Researcher: This site poses a mixed chemical problem: exposed hydrophobic side chains lie beside a pocket lined with charges and backbone groups, and a binder must cover the former while finding polar partners for the latter. The target is a Nonomuraea protein annotated as a branched-subunit amino acid aminotransferase/4-amino-4-deoxychorismate lyase.

The target sequence: MITVIDGRIAGPDATLPMLARNGHFTAMQVRGRRARGLELHLARLQAANRELYDAELDTGSVLDSIRTALGDDIDDASVRVHVLEADRLHLFVTVRPPQEAASSPRTVTSVVHQRFLPHIKHTGGFAQGYYGARAQARGFDEALFTTAEGLVSEGTITNVGCFDGAAVIWPDAPMLHGITMQVMERRLRAAGIPQERRPVAIGDLPSFESVFLTSSHGVVMVGGLEDAPLPLDGAFAARLLGLYADEPWETI

The starting minibinder, 89 residues long: GLTDEEYLEYYRELHDNIGNFYFQYKFYMAKEGLGDIADDFDDFLDDFQDYIDDGDVDKASDLLDEFKDYMNENSEYLLDIPDKFQDDK

Modeller: Every structure and every shift in binding here is computed, not measured. The binder's first and third helices lie against target M18, L19 and F126, while its tail reaches toward target I157. Each variant is compared with the template, the best design so far.

Researcher: I'm deciding whether to order P82M/K89Q. Does it bind better or worse than the start?

Modeller: Far better, by prediction, so it becomes the template. In the third helix, M82 packs on target P17, where proline had no steady contact. At the tail's tip, Q89 trades lysine's salt bridge with target E154 for a hydrogen bond and removes a positive charge near target R115. Added packing and reduced repulsion could both contribute.

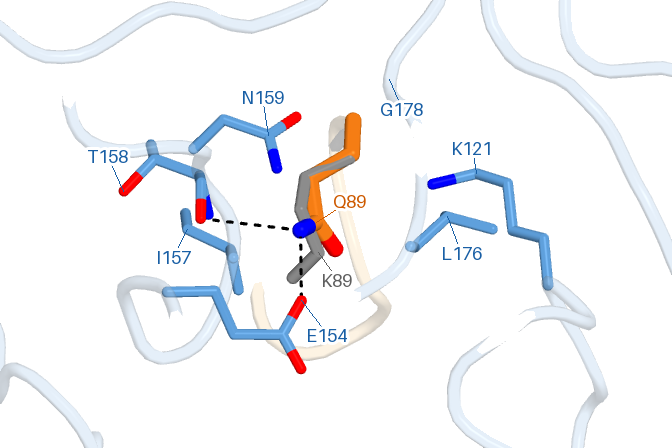
K89Q near target E154, I157 and N159, with the old side chain gray, the new one orange and target residues blue. Dashes in these pictures mark polar contacts in a single prediction; a bond that most other predictions lack is treated as absent in the text.

Researcher: Does K68Y/N72Y/L79E improve recognition?

Modeller: No, predicted recognition worsens sharply, and no reliable bound structure emerges. All are third-helix changes. Binder K68 lay on target L19, N72 grazed the surface, and L79 packed on target P17 and F92. A carboxylate probably suits that hydrophobic spot poorly, though the tyrosines may share the blame.

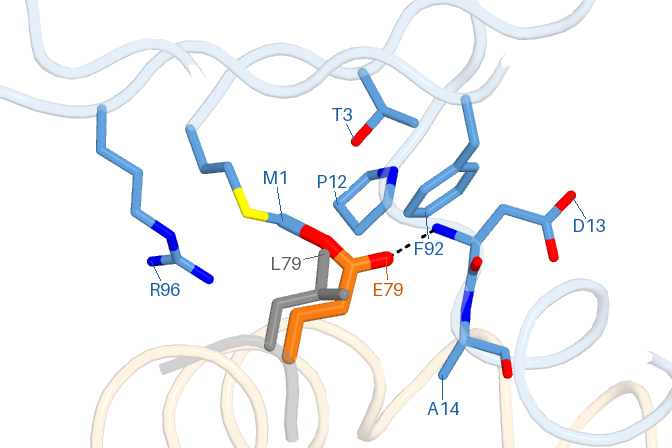
L79E near target M1, F92 and R96.

Researcher: Does Y28F/D87S strengthen binding?

Modeller: No, modelled binding stays about the same, and the template stands. On the first helix, F28 loses tyrosine's hydrogen bonds to the target backbone but still packs on target G129 and A133. In the tail, S87 gives up the salt bridge to target R115 and hydrogen-bonds to target K121. Neither lost interaction looks essential.

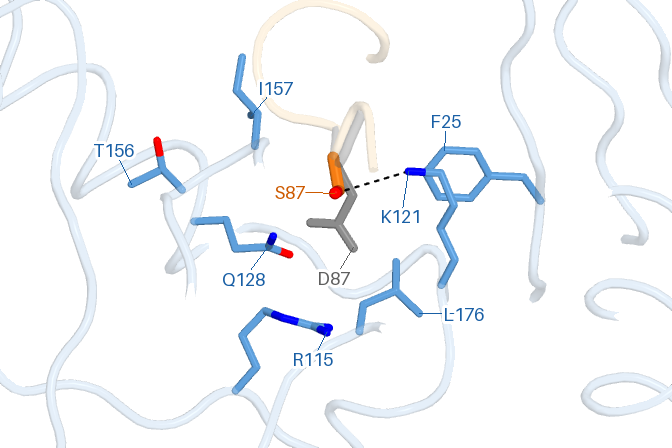
D87S near target R115, K121 and Q128.

Researcher: Could Q24N/Y28F/Q89N boost affinity?

Modeller: No, predicted affinity likely stays level, so nothing carries forward. Binder Q24, in the first helix, hydrogen-bonded to the backbone of target T123, G125 and F126; the shorter N24 only brushes F126. Binder F28 now packs on that ring, perhaps compensating, and N89 keeps most of glutamine's contacts.

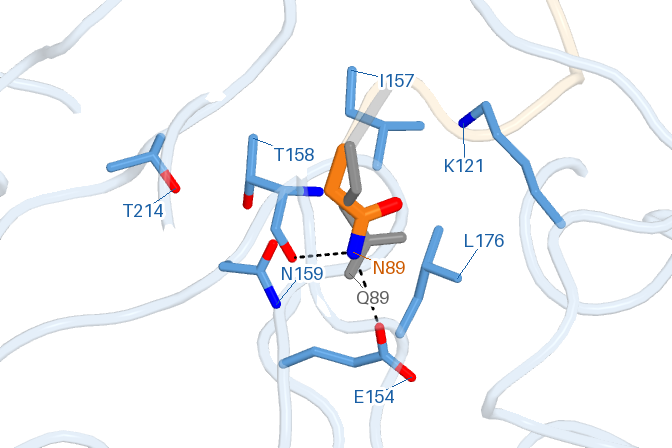
Q89N near target E154, I157 and T158.

Researcher: Is L79I/M82Q/Q89S predicted to bind more strongly?

Modeller: No, it appears to bind much more weakly. Binder I79 loses leucine's hold on target P17, and Q82 scarcely reaches that proline. Binder S89 keeps backbone hydrogen bonds but no longer packs on target I157, T158, N159 or L176. Lost packing at either site could explain the drop.

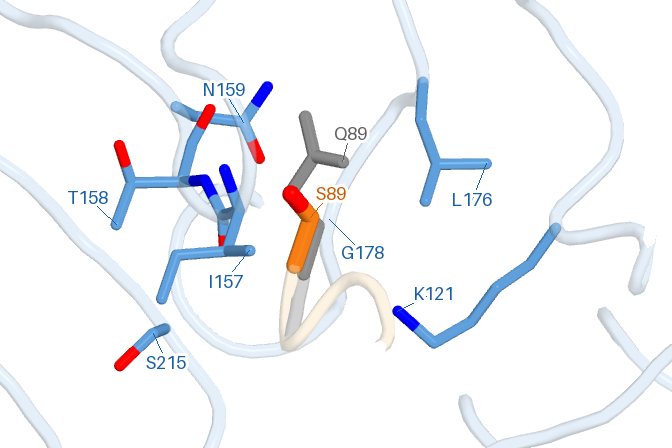
Q89S near target I157, N159 and L176.

Researcher: Is Q24Y/K68L/L78Y neutral for binding?

Modeller: No, it is predicted to be detrimental. Binder Y24 still rests on target G124 and F126 but loses glutamine's hydrogen bonds. In the third helix, L68 adds contact with target T15, and Y78 keeps target M18 while bonding to the backbone of target A14. Since N24 also shed those bonds without evident cost, the rings' bulk is a possible cause.

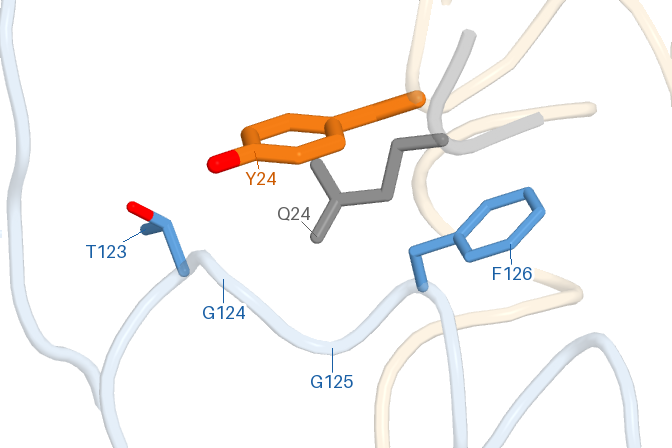
Q24Y near target T123, G124 and F126.

Researcher: If I order N17V/M71L/F85Y, should I expect better or worse binding?

Modeller: Worse; predicted binding drops. On the first helix, V17 still packs on target L19 and A20 but cannot replace asparagine's hydrogen bond to the L19 backbone. In the third helix, L71 keeps methionine's partners, and Y85 settles on target G129. The missing hydrogen bond is a plausible cause, though binder Q24 also loses some of its own.

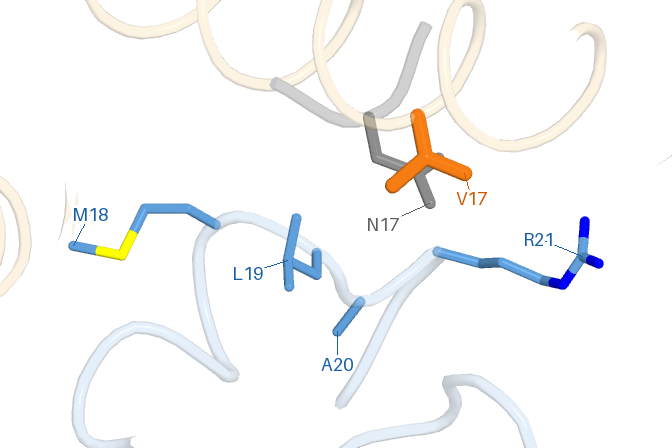
N17V near target L19, A20 and R21.

Researcher: Does F21L/L78R confer improved recognition?

Modeller: No, modelled recognition is far worse, with no trustworthy placement of the binder. Binder F21 and L78 both packed on target M18, from different helices. Shrinking one and charging the other probably dismantles the hydrophobic cover over that methionine.

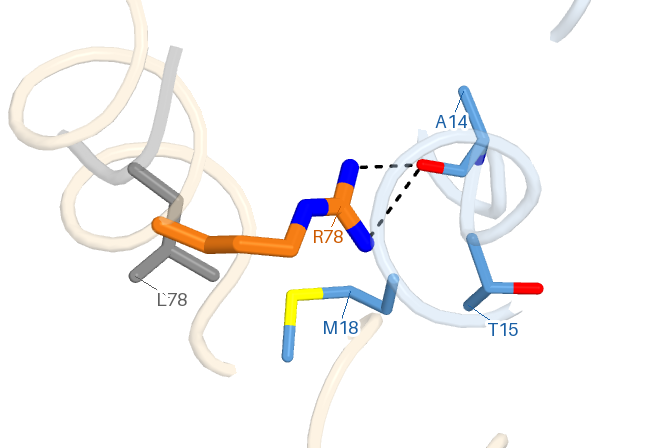
L78R near target A14, T15 and M18.

Researcher: Does I18N/Q24H strengthen binding?

Modeller: No, predicted binding gets much weaker, and again the complex is too uncertain to read. Binder I18, in the first helix, packed on target L19, a poor partner for a polar amide. Histidine may also fit badly where binder Q24 met the target backbone.

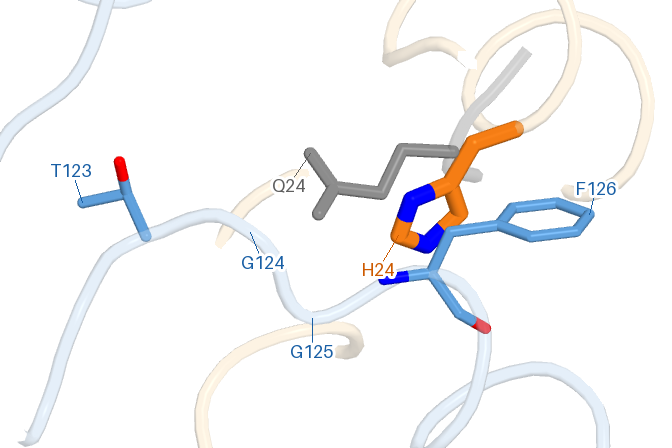
Q24H near target T123, G125 and F126.

Researcher: Could F27Y/N72K/F85Y boost affinity?

Modeller: Yes, it likely does in the prediction, and this becomes the template. Binder K72 packs on target D13 and T15, which asparagine hardly reached; a long, positive side chain may suit that acidic neighbourhood. First-helix Y27 keeps target Y130 but leaves F126, while Y85 remains only in glancing contact. The gain can't be assigned to one change.

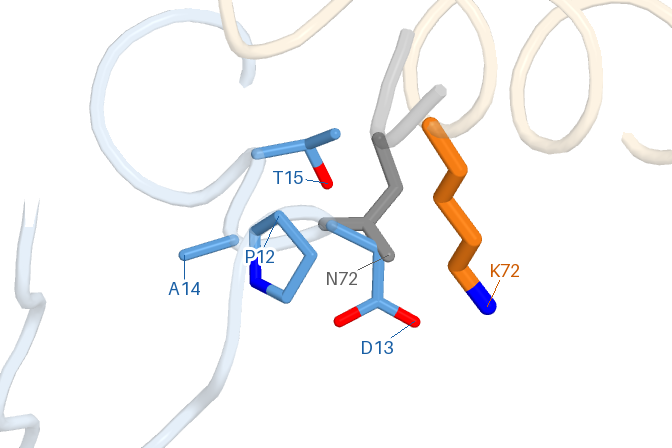
N72K near target D13, A14 and T15.

Researcher: Is Y28F/M71L/S75A predicted to bind more strongly?

Modeller: Yes, it appears to, and it is the new template. Binder F28 exchanges backbone-directed hydrogen bonds for packing on target F126 and Y130. Binder L71 adds target T15 to its M18 contact, while nearby A75 loses serine's bond to the target P12 backbone. Closer hydrophobic fit may be the reason, but Y28F and M71L both appeared earlier without a gain, so context probably matters.

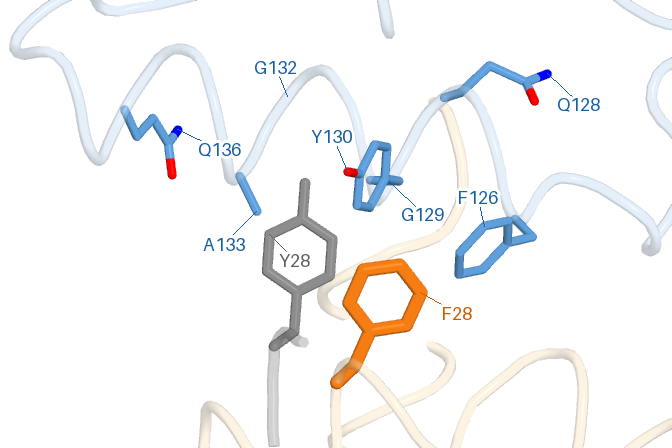
Y28F near target F126, G129 and Y130.

Researcher: Is N17Y/F21Y/K72N a neutral set of changes?

Modeller: No, it is strongly detrimental in the model. Binder Y17 hydrogen-bonds to target R21 but loses the L19 backbone bond, as valine did. Binder Y21 keeps target M18 and loses P17, perhaps because its hydroxyl disturbs the hydrophobic fit. Binder N72 leaves target T15 for D13 and A14.

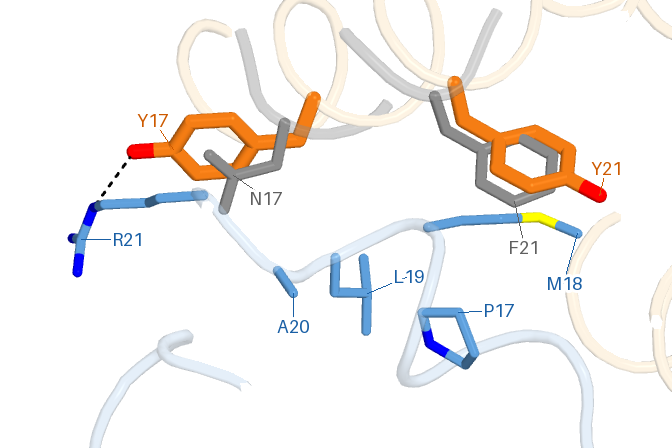
N17Y and F21Y near target P17, M18, L19 and R21.

Researcher: Would an order of L71Y/D80E/Y85F get me a better or worse binder?

Modeller: Much worse, according to the prediction. Binder E80 keeps the salt bridge to target R96, and F85 stays on target G129. Binder Y71 adds contact with target A14, yet binder L78 comes off target M18 and L79 off target P17. The larger ring may be displacing the third helix.

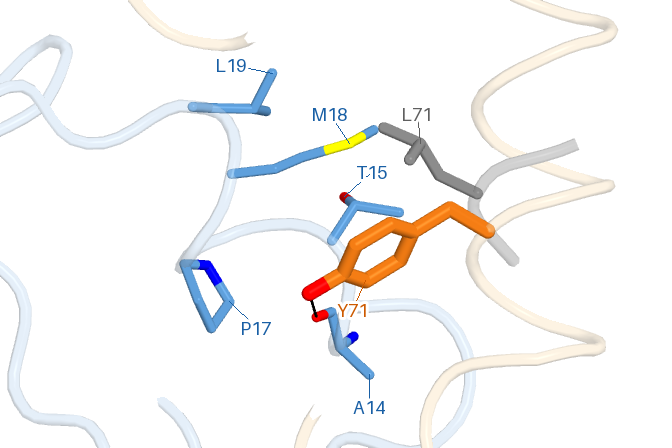
L71Y near target A14, T15 and M18.

Researcher: Does L14F/D88Y improve recognition?

Modeller: No, computed recognition falls steeply. First-helix F14 gains packing on target L19. In the tail, Y88 replaces aspartate's salt bridge to target R80 with a hydrogen bond and loses its side-chain grip on target S215 and S216. A small acid seems to suit that polar spot better, though binder N17 and F21 also lose packing.

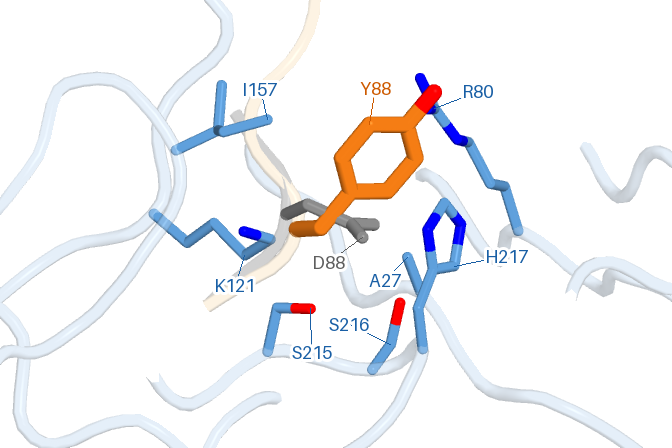
D88Y near target R80, S215, S216 and H217.

Researcher: Does E76I/Q86R/D87E strengthen binding?

Modeller: No, it is expected to weaken it. In the tail, R86 puts a positive charge beside target R80, formerly glutamine's hydrogen-bond partner, and binder D88 loses its salt bridge to that arginine. Binder E87 keeps the bridge to target R115 but not K121, and third-helix I76 leaves target M1. Charge repulsion is a likely contributor.

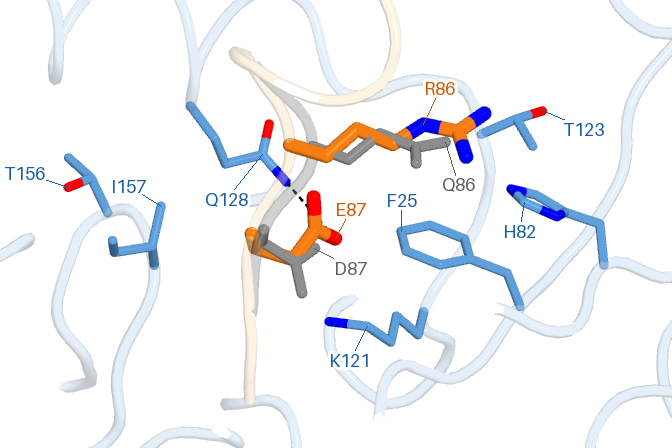
D87E and Q86R near target F25, H82, K121 and Q128.

Researcher: Could Q24N/Q86E/Q89I boost affinity?

Modeller: No, modelled affinity likely stays level, so the template is kept. Binder E86 forms a salt bridge with target R80. Binder N24 loses the bond to the target T123 backbone, and I89 loses the one to target E154 while still packing on target I157, T158 and L176. Gains and losses may cancel.

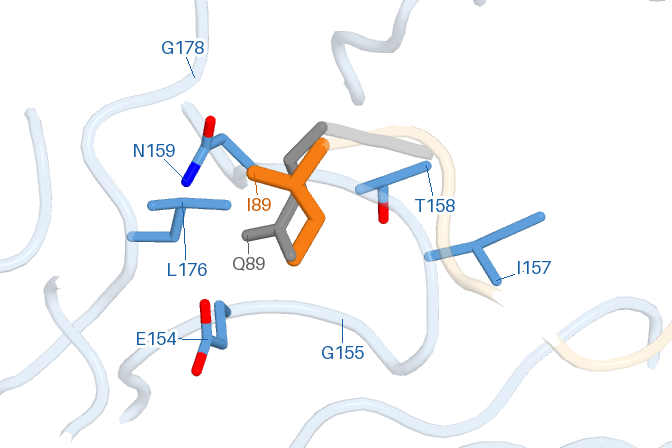
Q89I near target E154, I157 and L176.

Researcher: Which design comes out best overall?

Modeller: The one carrying F27Y/Y28F/M71L/N72K/S75A/P82M/F85Y/K89Q. It is predicted to bind far better than the start, with a confidently modelled interface.

Its sequence: GLTDEEYLEYYRELHDNIGNFYFQYKYFMAKEGLGDIADDFDDFLDDFQDYIDDGDVDKASDLLDEFKDYLKENAEYLLDIMDKYQDDQ

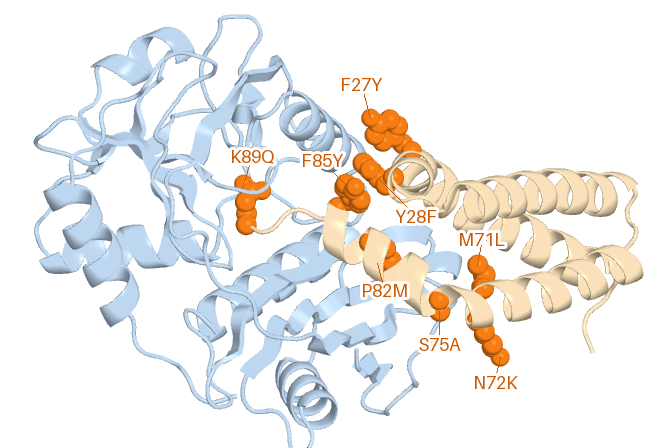
The whole final complex, with the target pale blue, the binder pale orange and the side chains that differ from the start as orange spheres.

Researcher: What does this target want from a binder?

Modeller: The changes came in groups, so these preferences are inferences. The predictions favor hydrophobic cover over target P17, M18 and L19, supplied by binder I18, F21, L71, L78, L79 and M82. They also favor aromatics at binder positions 27 and 28 against target F126 and Y130, asparagine at 17 to bond with the target backbone, an amide at 24, and possibly lysine at 72.

Toward the tail, they favor binder acids at 80, 83 and 88 facing target R96 and R80, with glutamine or glutamate at 86 and aspartate or serine at 87. Binder position 89 does well with an uncharged side chain large enough to pack, such as glutamine, asparagine or isoleucine.

They disfavor charged or polar replacements in the hydrophobic cover, bulky rings at binder positions 17, 24, 71 and 88, and positive charge beside the target's arginines.